# Reading an antibody interface on a helix-turn-helix protein

We begin with an antibody Fv that sits across helices and loops of its target, a helix-turn-helix domain protein, touching it mostly through the heavy chain.

Here is the target: MRVAFAKALKNARKSRELTQEDFSGVSSRTYLSSLERGQKSPTLDKLQTLAQTIGIHCLSLIALTYLYSEKEKDLETLLLRIKNEVESIKKH

And here is the starting design: VH: QVQLVQSGAEVKKPGASVKVSCKASGYIFAANIMHWVRQAPGQGLEWMGYIKFADREAKYNEKFKGKATMTSDTSASTAYMELSSLRSDDTAVYYCARPALYTIFFGYWGQGTTVTVSS VL: DIVMTQSPSTLSASVGDRVTITCKASQSVKFSFAWYQQKPGKAPKLLISDAAILQSGVPSRFSGSGSGTEFTLTISSLQPDDFATYFCQQGYNNIWTFGQGTKLEIK

A model of the two together, with the target as the first chain:
Amino acid sequence: MRVAFAKALKNARKSRELTQEDFSGVSSRTYLSSLERGQKSPTLDKLQTLAQTIGIHCLSLIALTYLYSEKEKDLETLLLRIKNEVESIKKH
Amino acid sequence: QVQLVQSGAEVKKPGASVKVSCKASGYIFAANIMHWVRQAPGQGLEWMGYIKFADREAKYNEKFKGKATMTSDTSASTAYMELSSLRSDDTAVYYCARPALYTIFFGYWGQGTTVTVSS
Amino acid sequence: DIVMTQSPSTLSASVGDRVTITCKASQSVKFSFAWYQQKPGKAPKLLISDAAILQSGVPSRFSGSGSGTEFTLTISSLQPDDFATYFCQQGYNNIWTFGQGTKLEIK
């Protein structure tokens, strides 16, 4: 999971032509580098602020992570599972 | 509440330069990037480029390289755009803009700065 | 450069009409696409981001669809407040390109 998240974070950051320095308002460069080397996992709050800096929803980073880890092979199947599970839980 | 407040209207002669400012206030979750957009009278919108507050690096639309210079002052939360060697066809409204939450598209806009170039 | 072409350039319609505006990209922009509304003397307002994601505070009568090279803005039941100029925009290549605009006029 850490390696897959590292890949997801780095790819998402580069897709926006952002450098690690562009996150200096929300994370130290040392911490961001450790995430992109697969050495750490972010808290939920940190995940949210990283995604906001990139300009995407934090669930997009999580979905990419699961796709890169090959735990989920198909994005549409993953999203359908999430939708059905959330709708079932929310009713209770 | 996010606000972008731009400097006032400018009237310039051909050959002069002008520097437009855009001050951001409020909390913005998007990346620390300010975009600039031009709209000539009765015309559409043109993206001019952006400035990044963190490293002060700019990216320009090729059309405006050599015409526009974008800078920033992070401590003042202010972006600047300078237009050089003004011509009458530089007459336009100039907007600053920033991304909305969770997207790269422009959800926050300044009020616009009218630059008029006339002899 | 990616060219964004809107059609029609001008559209006349009545309150209550269903209207559509089309935007074509010269090459695929996937879902990196937005719609803006602009009234005279005002800054543009973001209506829809990422092809179909309605922005907060925008009425549900606005919807977007499409991907790749062809995108559509639909207003299901036109209201008096909707008479404005509409711009499409792509952002796929880390360069933002607007369409030329569509003026929606009251009939």
């Amino acid at each position: 999971m850490r390696v897959a998240f590292a890949k997801a974070l780095k790819n998402a950051r580069k897709s926006r032509e952002l450098t690690q320095e562009d996150f200096s308002g929300v994370s130290s460069r040392t911490y961001l580098s450790s995430l992109e080397r697969g050495q750490k996992s972010p808290t939920l709050d940190k995940l949210q602020t990283l995604a906001q800096t990139i300009g995407i929803h934090c669930l997009s980073l999580i979905a990419l992570t699961y796709l890169y880890s090959e735990k989920e092979k198909d994005l549409e199947t993953l999203l359908l599972r999430i939708k059905n599970e959330v709708e079932s839980i929310k009713k209770h | 509440q996010v606000q972008l407040v731009q400097s006032g209207a400018e009237v310039k002669k051909p050959g002069a330069s002008v520097k437009v400012s855009c001050k951001a206030s409020g909390y913005i979750f998007a990346a620390n990037i300010m975009h600039w957009v031009r709209q000539a009278p009765g015309q559409g919108l043109e993206w001019m480029g952006y400035i990044k507050f963190a490293d002060r690096e700019a990216k320009y639309n090729e059309k405006f390289k050599g015409k526009a210079t974008m800078t920033s002052d992070t401590s003042a939360s202010t972006a600047y755009m300078e237009l050089s060697s003004l011509r009458s066809d530089d007459t336009a409204v100039y907007y600053c803009a920033r991304p909305a939450l969770y997207t790269i598209f422009f959800g926050y806009w300044g009020q616009g700065t009218t630059v008029t170039v006339s002899s | 450069d990616i060219v964004m072409t809107q059609s029609p350039s001008t559209l006349s319609a009545s309150v209550g009409d269903r209207v559509t505006i089309t935007c074509k990209a010269s090459q695929s922009v996937k879902f990196s696409f937005a719609w803006y509304q602009q009234k005279p003397g005002k800054a543009p307002k973001l209506l829809i981001s990422d092809a179909a994601i309605l922005q907060s505070g925008v009425p549900s009568r606005f919807s977007g669809s499409g991907s790749g090279t062809e995108f559509t803005l639909t207003i299901s039941s036109l209201q008096p407040d909707d008479f404005a100029t509409y711009f499409c925009q792509q952002g796929y290549n880390n360069i933002w390109t607007f369409g030329q605009g569509t003026k929606l006029e009251i009939k």

Every structure and binding outcome here is a computational estimate, and none has been measured. Numbering is sequential along each chain.

Heavy-chain Lys52 and Lys59, in CDR-H2, form salt bridges with target Asp22 and Glu17, respectively, and heavy-chain Asp55 lies near that same aspartate. In CDR-H1, heavy-chain Phe29 rests on target Gln52, and heavy-chain Ala31 on target Thr53. CDR-H3 meets target Arg16, Gln52, Gly55 and His57, while light-chain Asn94 hydrogen-bonds to target Glu17.

## CDR-H3 and CDR-H1

Round one is heavy-chain I104P, and adding it should make no real difference to predicted binding. Isoleucine leans against target Arg16, and so does proline, suggesting that either nonpolar side chain can supply this contact. The starting design remains our baseline, the best design so far.

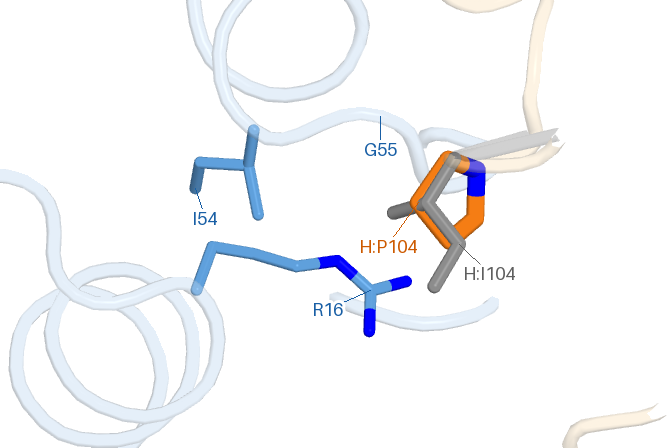
Heavy-chain I104P is shown with the old side chain gray, the new one orange, and target Arg16, Ile54 and Gly55 blue. These views use one predicted model apiece and draw its polar contacts as dashes; a bond that most other predictions lack is treated as absent in the text.

Round two combines heavy-chain F29S and T103S, and the predicted effect on binding is severely detrimental. Beforehand, heavy-chain Phe29 covers target Gln52, and heavy-chain Thr103 shares a backbone-to-backbone hydrogen bond with target Gly55. Afterward, the antibody cannot be placed reliably. Losing the aromatic surface may matter, but we cannot separate the changes here, and we keep neither.

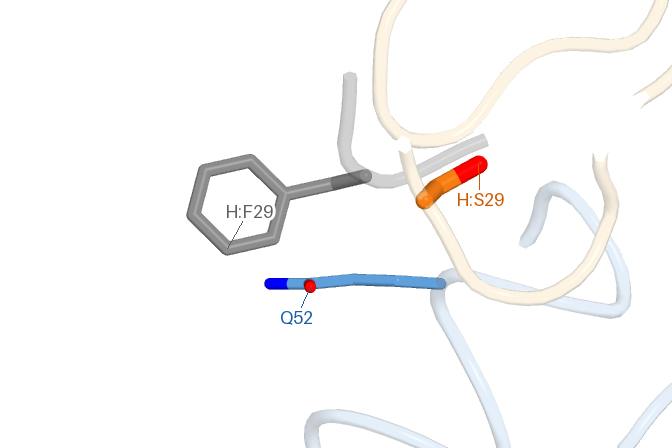
Heavy-chain F29S appears beside target Gln52, with the variant laid onto the earlier design's pose.

## CDR-H2 and the other heavy-chain loops

Round three brings heavy-chain D55T, and honestly, in the prediction it looks like an improvement. The old aspartate holds a negative charge close to target Asp22. Threonine hydrogen-bonds to that residue and nestles against both it and target Glu21. Elsewhere, heavy-chain Lys52 gains a hydrogen bond to the backbone of target Glu17, while heavy-chain Ala31 leaves target Thr53. The likely benefit is trading charge repulsion for a neutral hydrogen-bond donor. D55T joins the baseline.

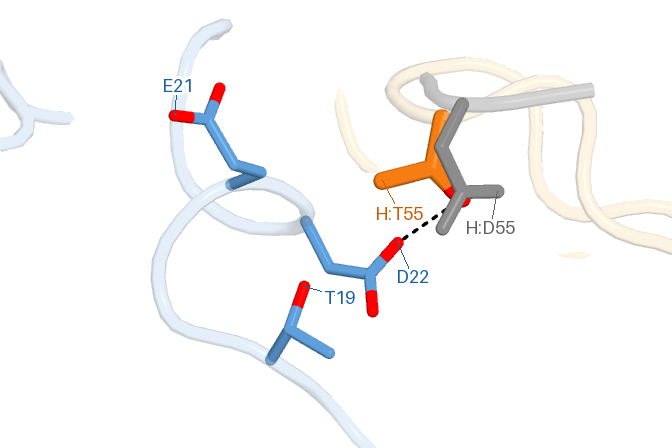
Heavy-chain D55T is shown with target Thr19, Glu21 and Asp22.

Round four pairs heavy-chain A30R with T103R. Computationally, this variant binds far less favorably than the baseline. Going in, heavy-chain Ala30 has no stable partner, and heavy-chain Thr103 only grazes target Gly55. With the arginines, no dependable arrangement emerges. Their bulk or charge may be hard to accommodate, but we have no contacts to tell us. Both are dropped.

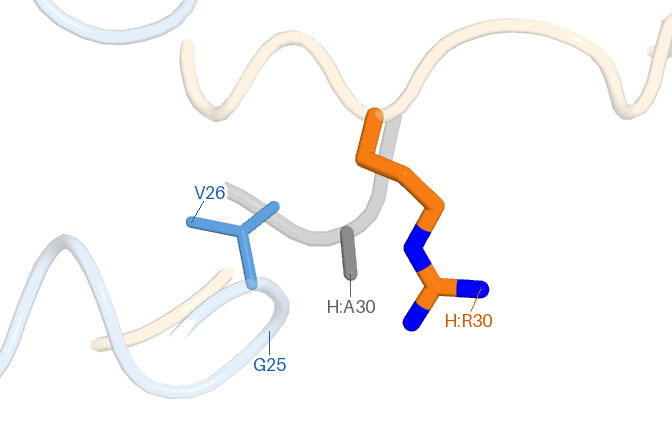
Heavy-chain A30R is shown with target Gly25 and Val26.

In round five, under heavy-chain Y50R, modelled binding is improved. Tyrosine hardly reaches target Glu17, whereas arginine forms a salt bridge with it, which plausibly explains the gain. The neighbors adjust too. Light-chain Asn94 exchanges its hydrogen bond to target Glu17 for one to the backbone of target Ser15, and settles against target Arg16. Heavy-chain Ala31 returns to target Thr53. We carry Y50R forward.

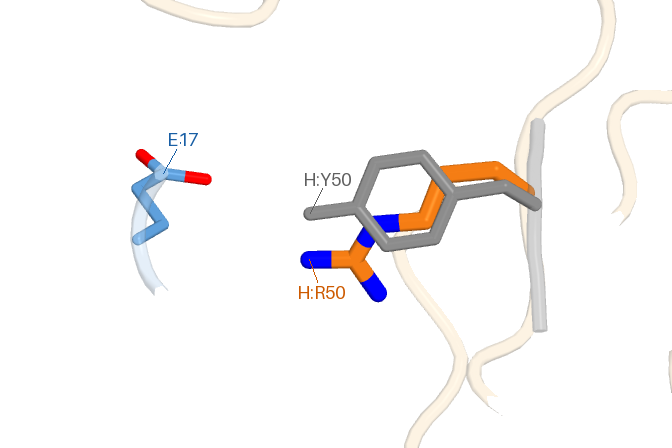
Heavy-chain Y50R appears beside target Glu17.

Round six, heavy-chain A30M with K52N, is flagged for a large drop in predicted affinity. Methionine reaches target Gln48 and Thr49, where alanine had no lasting contact. Asparagine, however, merely brushes target Asp22, giving up lysine's salt bridge there and its hydrogen bond to the backbone of target Glu17.

The antibody also shifts. The backbones of heavy-chain Ala100 and Tyr102 gain hydrogen bonds to target Gln52, but heavy-chain Arg50 loses its salt bridge, and heavy-chain Ala31 and Ala54 come away from target Thr53 and Asp22. Lost charge pairing is a reasonable suspect, although neither change is tested alone. The baseline stands.

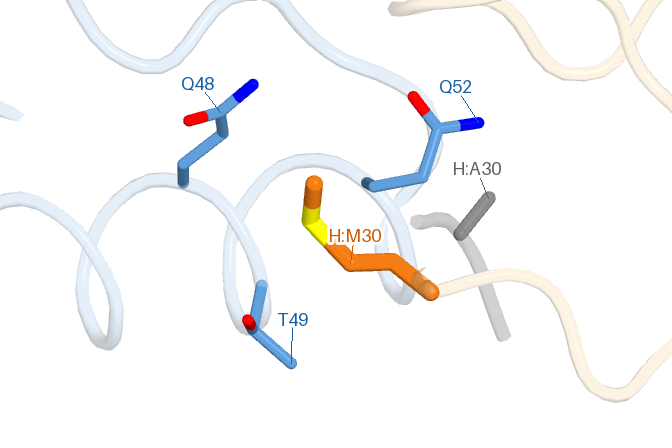
Heavy-chain A30M is shown with target Gln48, Thr49 and Gln52, with the old binder laid onto the new pose.

## Around target Val26, Thr53 and His57

In round seven, adding heavy-chain A30L and Y102S is expected to make binding much weaker. Leucine, replacing an unengaged alanine, only skims target Asp22, Val26 and Thr53. Tyrosine's packing against target Ile56 and His57 gives way to serine's faint contacts in that area. Heavy-chain Thr55 also loses its packing against target Asp22, and heavy-chain Thr103 its backbone bond to target Gly55. The interface seems to loosen broadly, and we keep neither change.

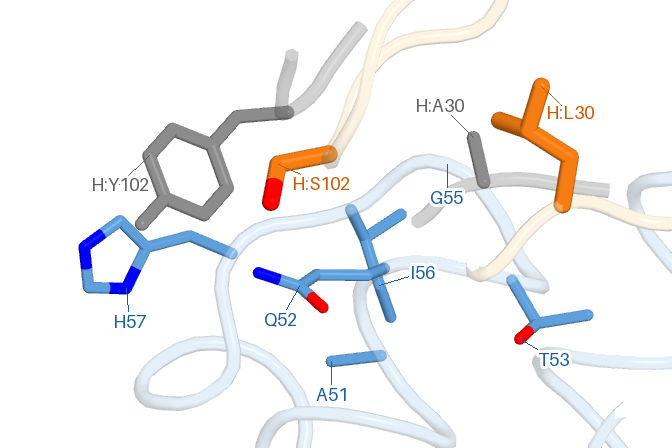
Heavy-chain Y102S and A30L appear with target Ala51, Gln52, Thr53, Gly55, Ile56 and His57.

Round eight combines heavy-chain A30F and N32P, and the computed effect on binding is favorable. Neither original residue holds a steady contact. Now phenylalanine lies against target Val26, and proline against target Leu18 and Thr53. Heavy-chain Ala31 and Thr55 give up packing against target Thr53 and Asp22, respectively. Covering nonpolar surface probably outweighs those losses, and proline may also steady the loop. The credit belongs to the pair, and both enter the baseline.

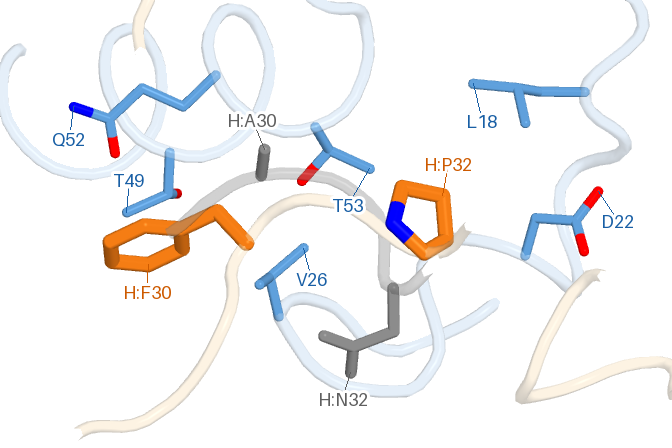
Heavy-chain A30F and N32P appear with target Leu18, Asp22, Val26, Thr49, Gln52 and Thr53.

Round nine is heavy-chain F30P, and frankly, the prediction looks like a wash. Proline keeps phenylalanine's contact with target Val26 and adds target Gln52 and Thr53, while the backbone of heavy-chain Tyr102 gains a hydrogen bond to target Gln52. Notice that extra contacts need not mean tighter predicted binding. Phenylalanine stays.

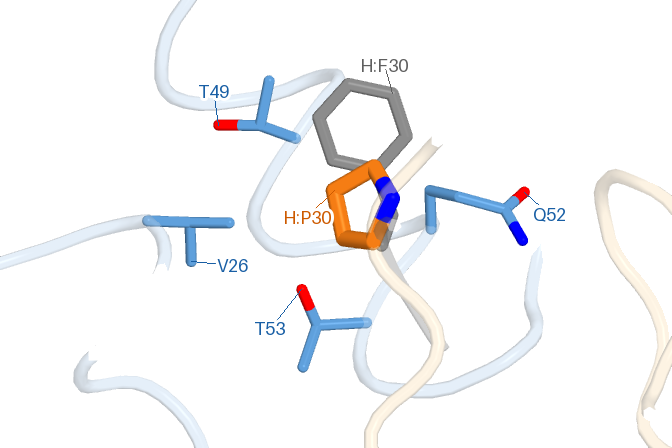
Heavy-chain F30P is shown with target Val26, Thr49, Gln52 and Thr53.

Round ten tries heavy-chain Y102D, which computationally binds about as well as the baseline. Tyrosine spans target Gln52, Ile56 and His57, while aspartate retains only the histidine. Apparently the aromatic ring is dispensable here, but the baseline is unchanged.

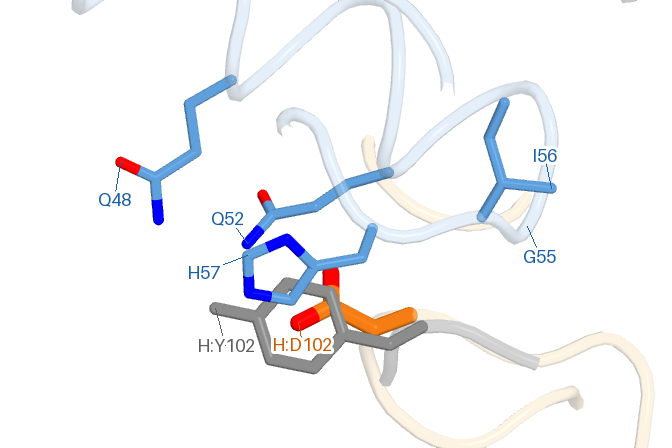
Heavy-chain Y102D is shown with target Gln48, Gln52, Gly55, Ile56 and His57.

In round eleven, under heavy-chain Y102R, predicted binding is preserved. Arginine lets go of target Gln52 but still lies along target Ile56 and His57. Opposite charges therefore fare alike, suggesting that contact with the histidine matters more than charge. We stay with tyrosine.

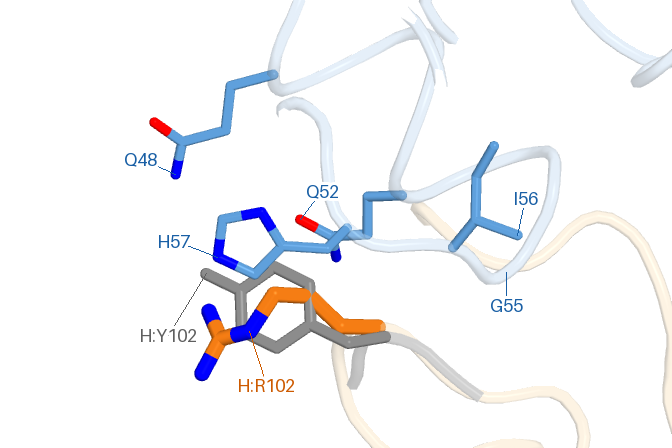
Heavy-chain Y102R is shown with target Gln48, Gln52, Gly55, Ile56 and His57.

Round twelve, heavy-chain F30P with T103S, comes back flat on predicted affinity. Proline again extends the contact from target Val26 to Gln52 and Thr53, and serine preserves threonine's backbone bond to target Gly55. That tolerance points suspicion toward heavy-chain F29S in round two, although the surrounding sequence differs. Neither change is adopted.

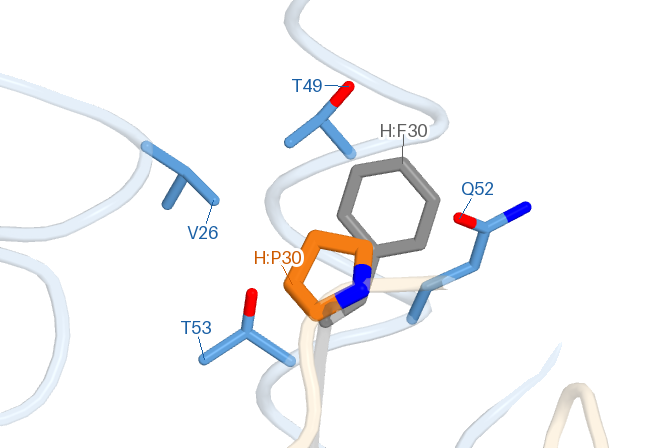
Heavy-chain F30P appears beside target Val26, Thr49, Gln52 and Thr53.

## Around target Gly55 and Glu17

In round thirteen, adding heavy-chain T103V and light-chain N93T should weaken binding, according to the prediction. Valine only grazes target Gly55, and the backbone hydrogen bond is gone. The light-chain threonine loses asparagine's glancing contact with target Glu17. Valine lacks the hydroxyl that threonine and serine share, so that group may help position the heavy-chain backbone, but the light-chain change could also contribute. Both are set aside.

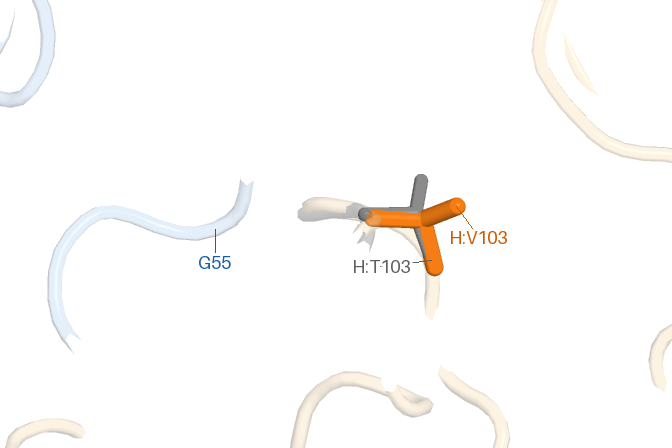
Heavy-chain T103V appears beside target Gly55.

Round fourteen is light-chain N94S, and its modelled effect on binding is detrimental. Asparagine hydrogen-bonds to the backbone of target Ser15 and rests against target Arg16 and Glu17. Serine keeps only the glutamate contact, probably because it is too short for the others. Heavy-chain Pro32 also slips off target Leu18. We retain asparagine.

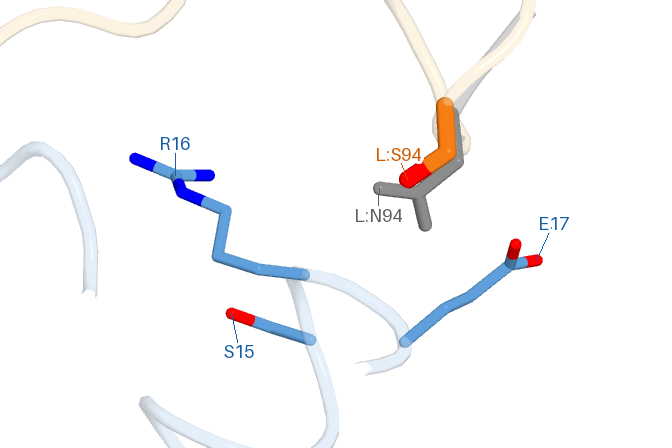
Light-chain N94S is shown with target Ser15, Arg16 and Glu17.

Round fifteen brings heavy-chain K59T, and honestly, the prediction looks like a step backward. Lysine forms a salt bridge with target Glu17, whereas the short, neutral threonine finds no consistent partner. Heavy-chain Pro32 again loses target Leu18. It seems heavy-chain Arg50 does not make this lysine redundant, and the baseline holds.

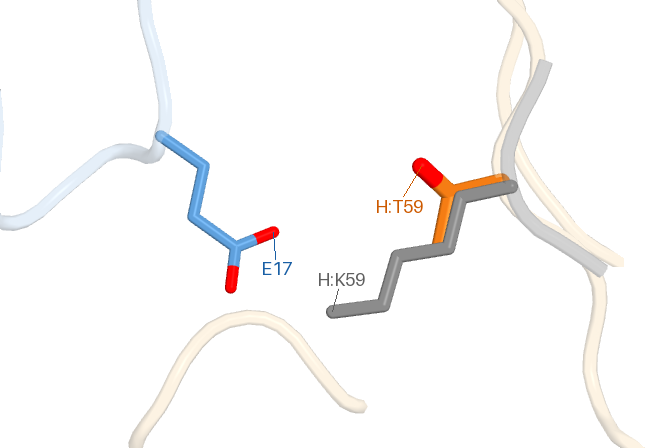
Heavy-chain K59T appears beside target Glu17.

## The whole interface

The best design overall comes from round eight and carries heavy-chain A30F, N32P, Y50R and D55T. It is predicted to bind far better than the starting design, with a confidently modelled interface.

Here is its sequence: VH: QVQLVQSGAEVKKPGASVKVSCKASGYIFFAPIMHWVRQAPGQGLEWMGRIKFATREAKYNEKFKGKATMTSDTSASTAYMELSSLRSDDTAVYYCARPALYTIFFGYWGQGTTVTVSS VL: DIVMTQSPSTLSASVGDRVTITCKASQSVKFSFAWYQQKPGKAPKLLISDAAILQSGVPSRFSGSGSGTEFTLTISSLQPDDFATYFCQQGYNNIWTFGQGTKLEIK

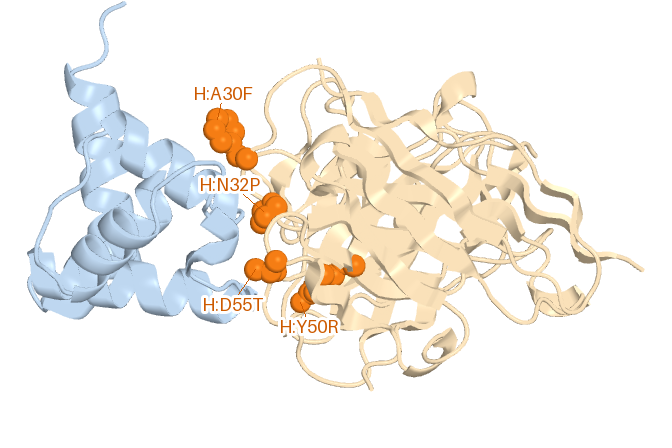
The final complex shows the target in pale blue and the binder in pale orange, with side chains that differ from the start as orange spheres.

So what does this target want? At target Glu17 and Asp22, the predictions favor long, positive side chains, namely heavy-chain Arg50, Lys52 and Lys59, with a neutral hydrogen-bond donor at heavy-chain position 55. Over target Leu18, Val26 and Thr53, they favor nonpolar rings: phenylalanine or proline at heavy-chain position 30, together with heavy-chain Pro32.

They also favor light-chain Asn94 reaching the backbone of target Ser15, and threonine or serine at heavy-chain position 103, keeping the backbone bond to target Gly55. Heavy-chain Leu101 rests on target Gln52 but is never varied. There is latitude at heavy-chain position 102, where tyrosine, aspartate and arginine all meet target His57, and at heavy-chain position 104, where isoleucine or proline meets target Arg16.

The predictions argue against putting negative charge beside target Asp22, or shortening the side chains that reach target Ser15, Glu17 and Asp22. With less certainty, since these come from paired changes, they also discourage serine at heavy-chain positions 29 and 102, and arginine or valine at heavy-chain position 103.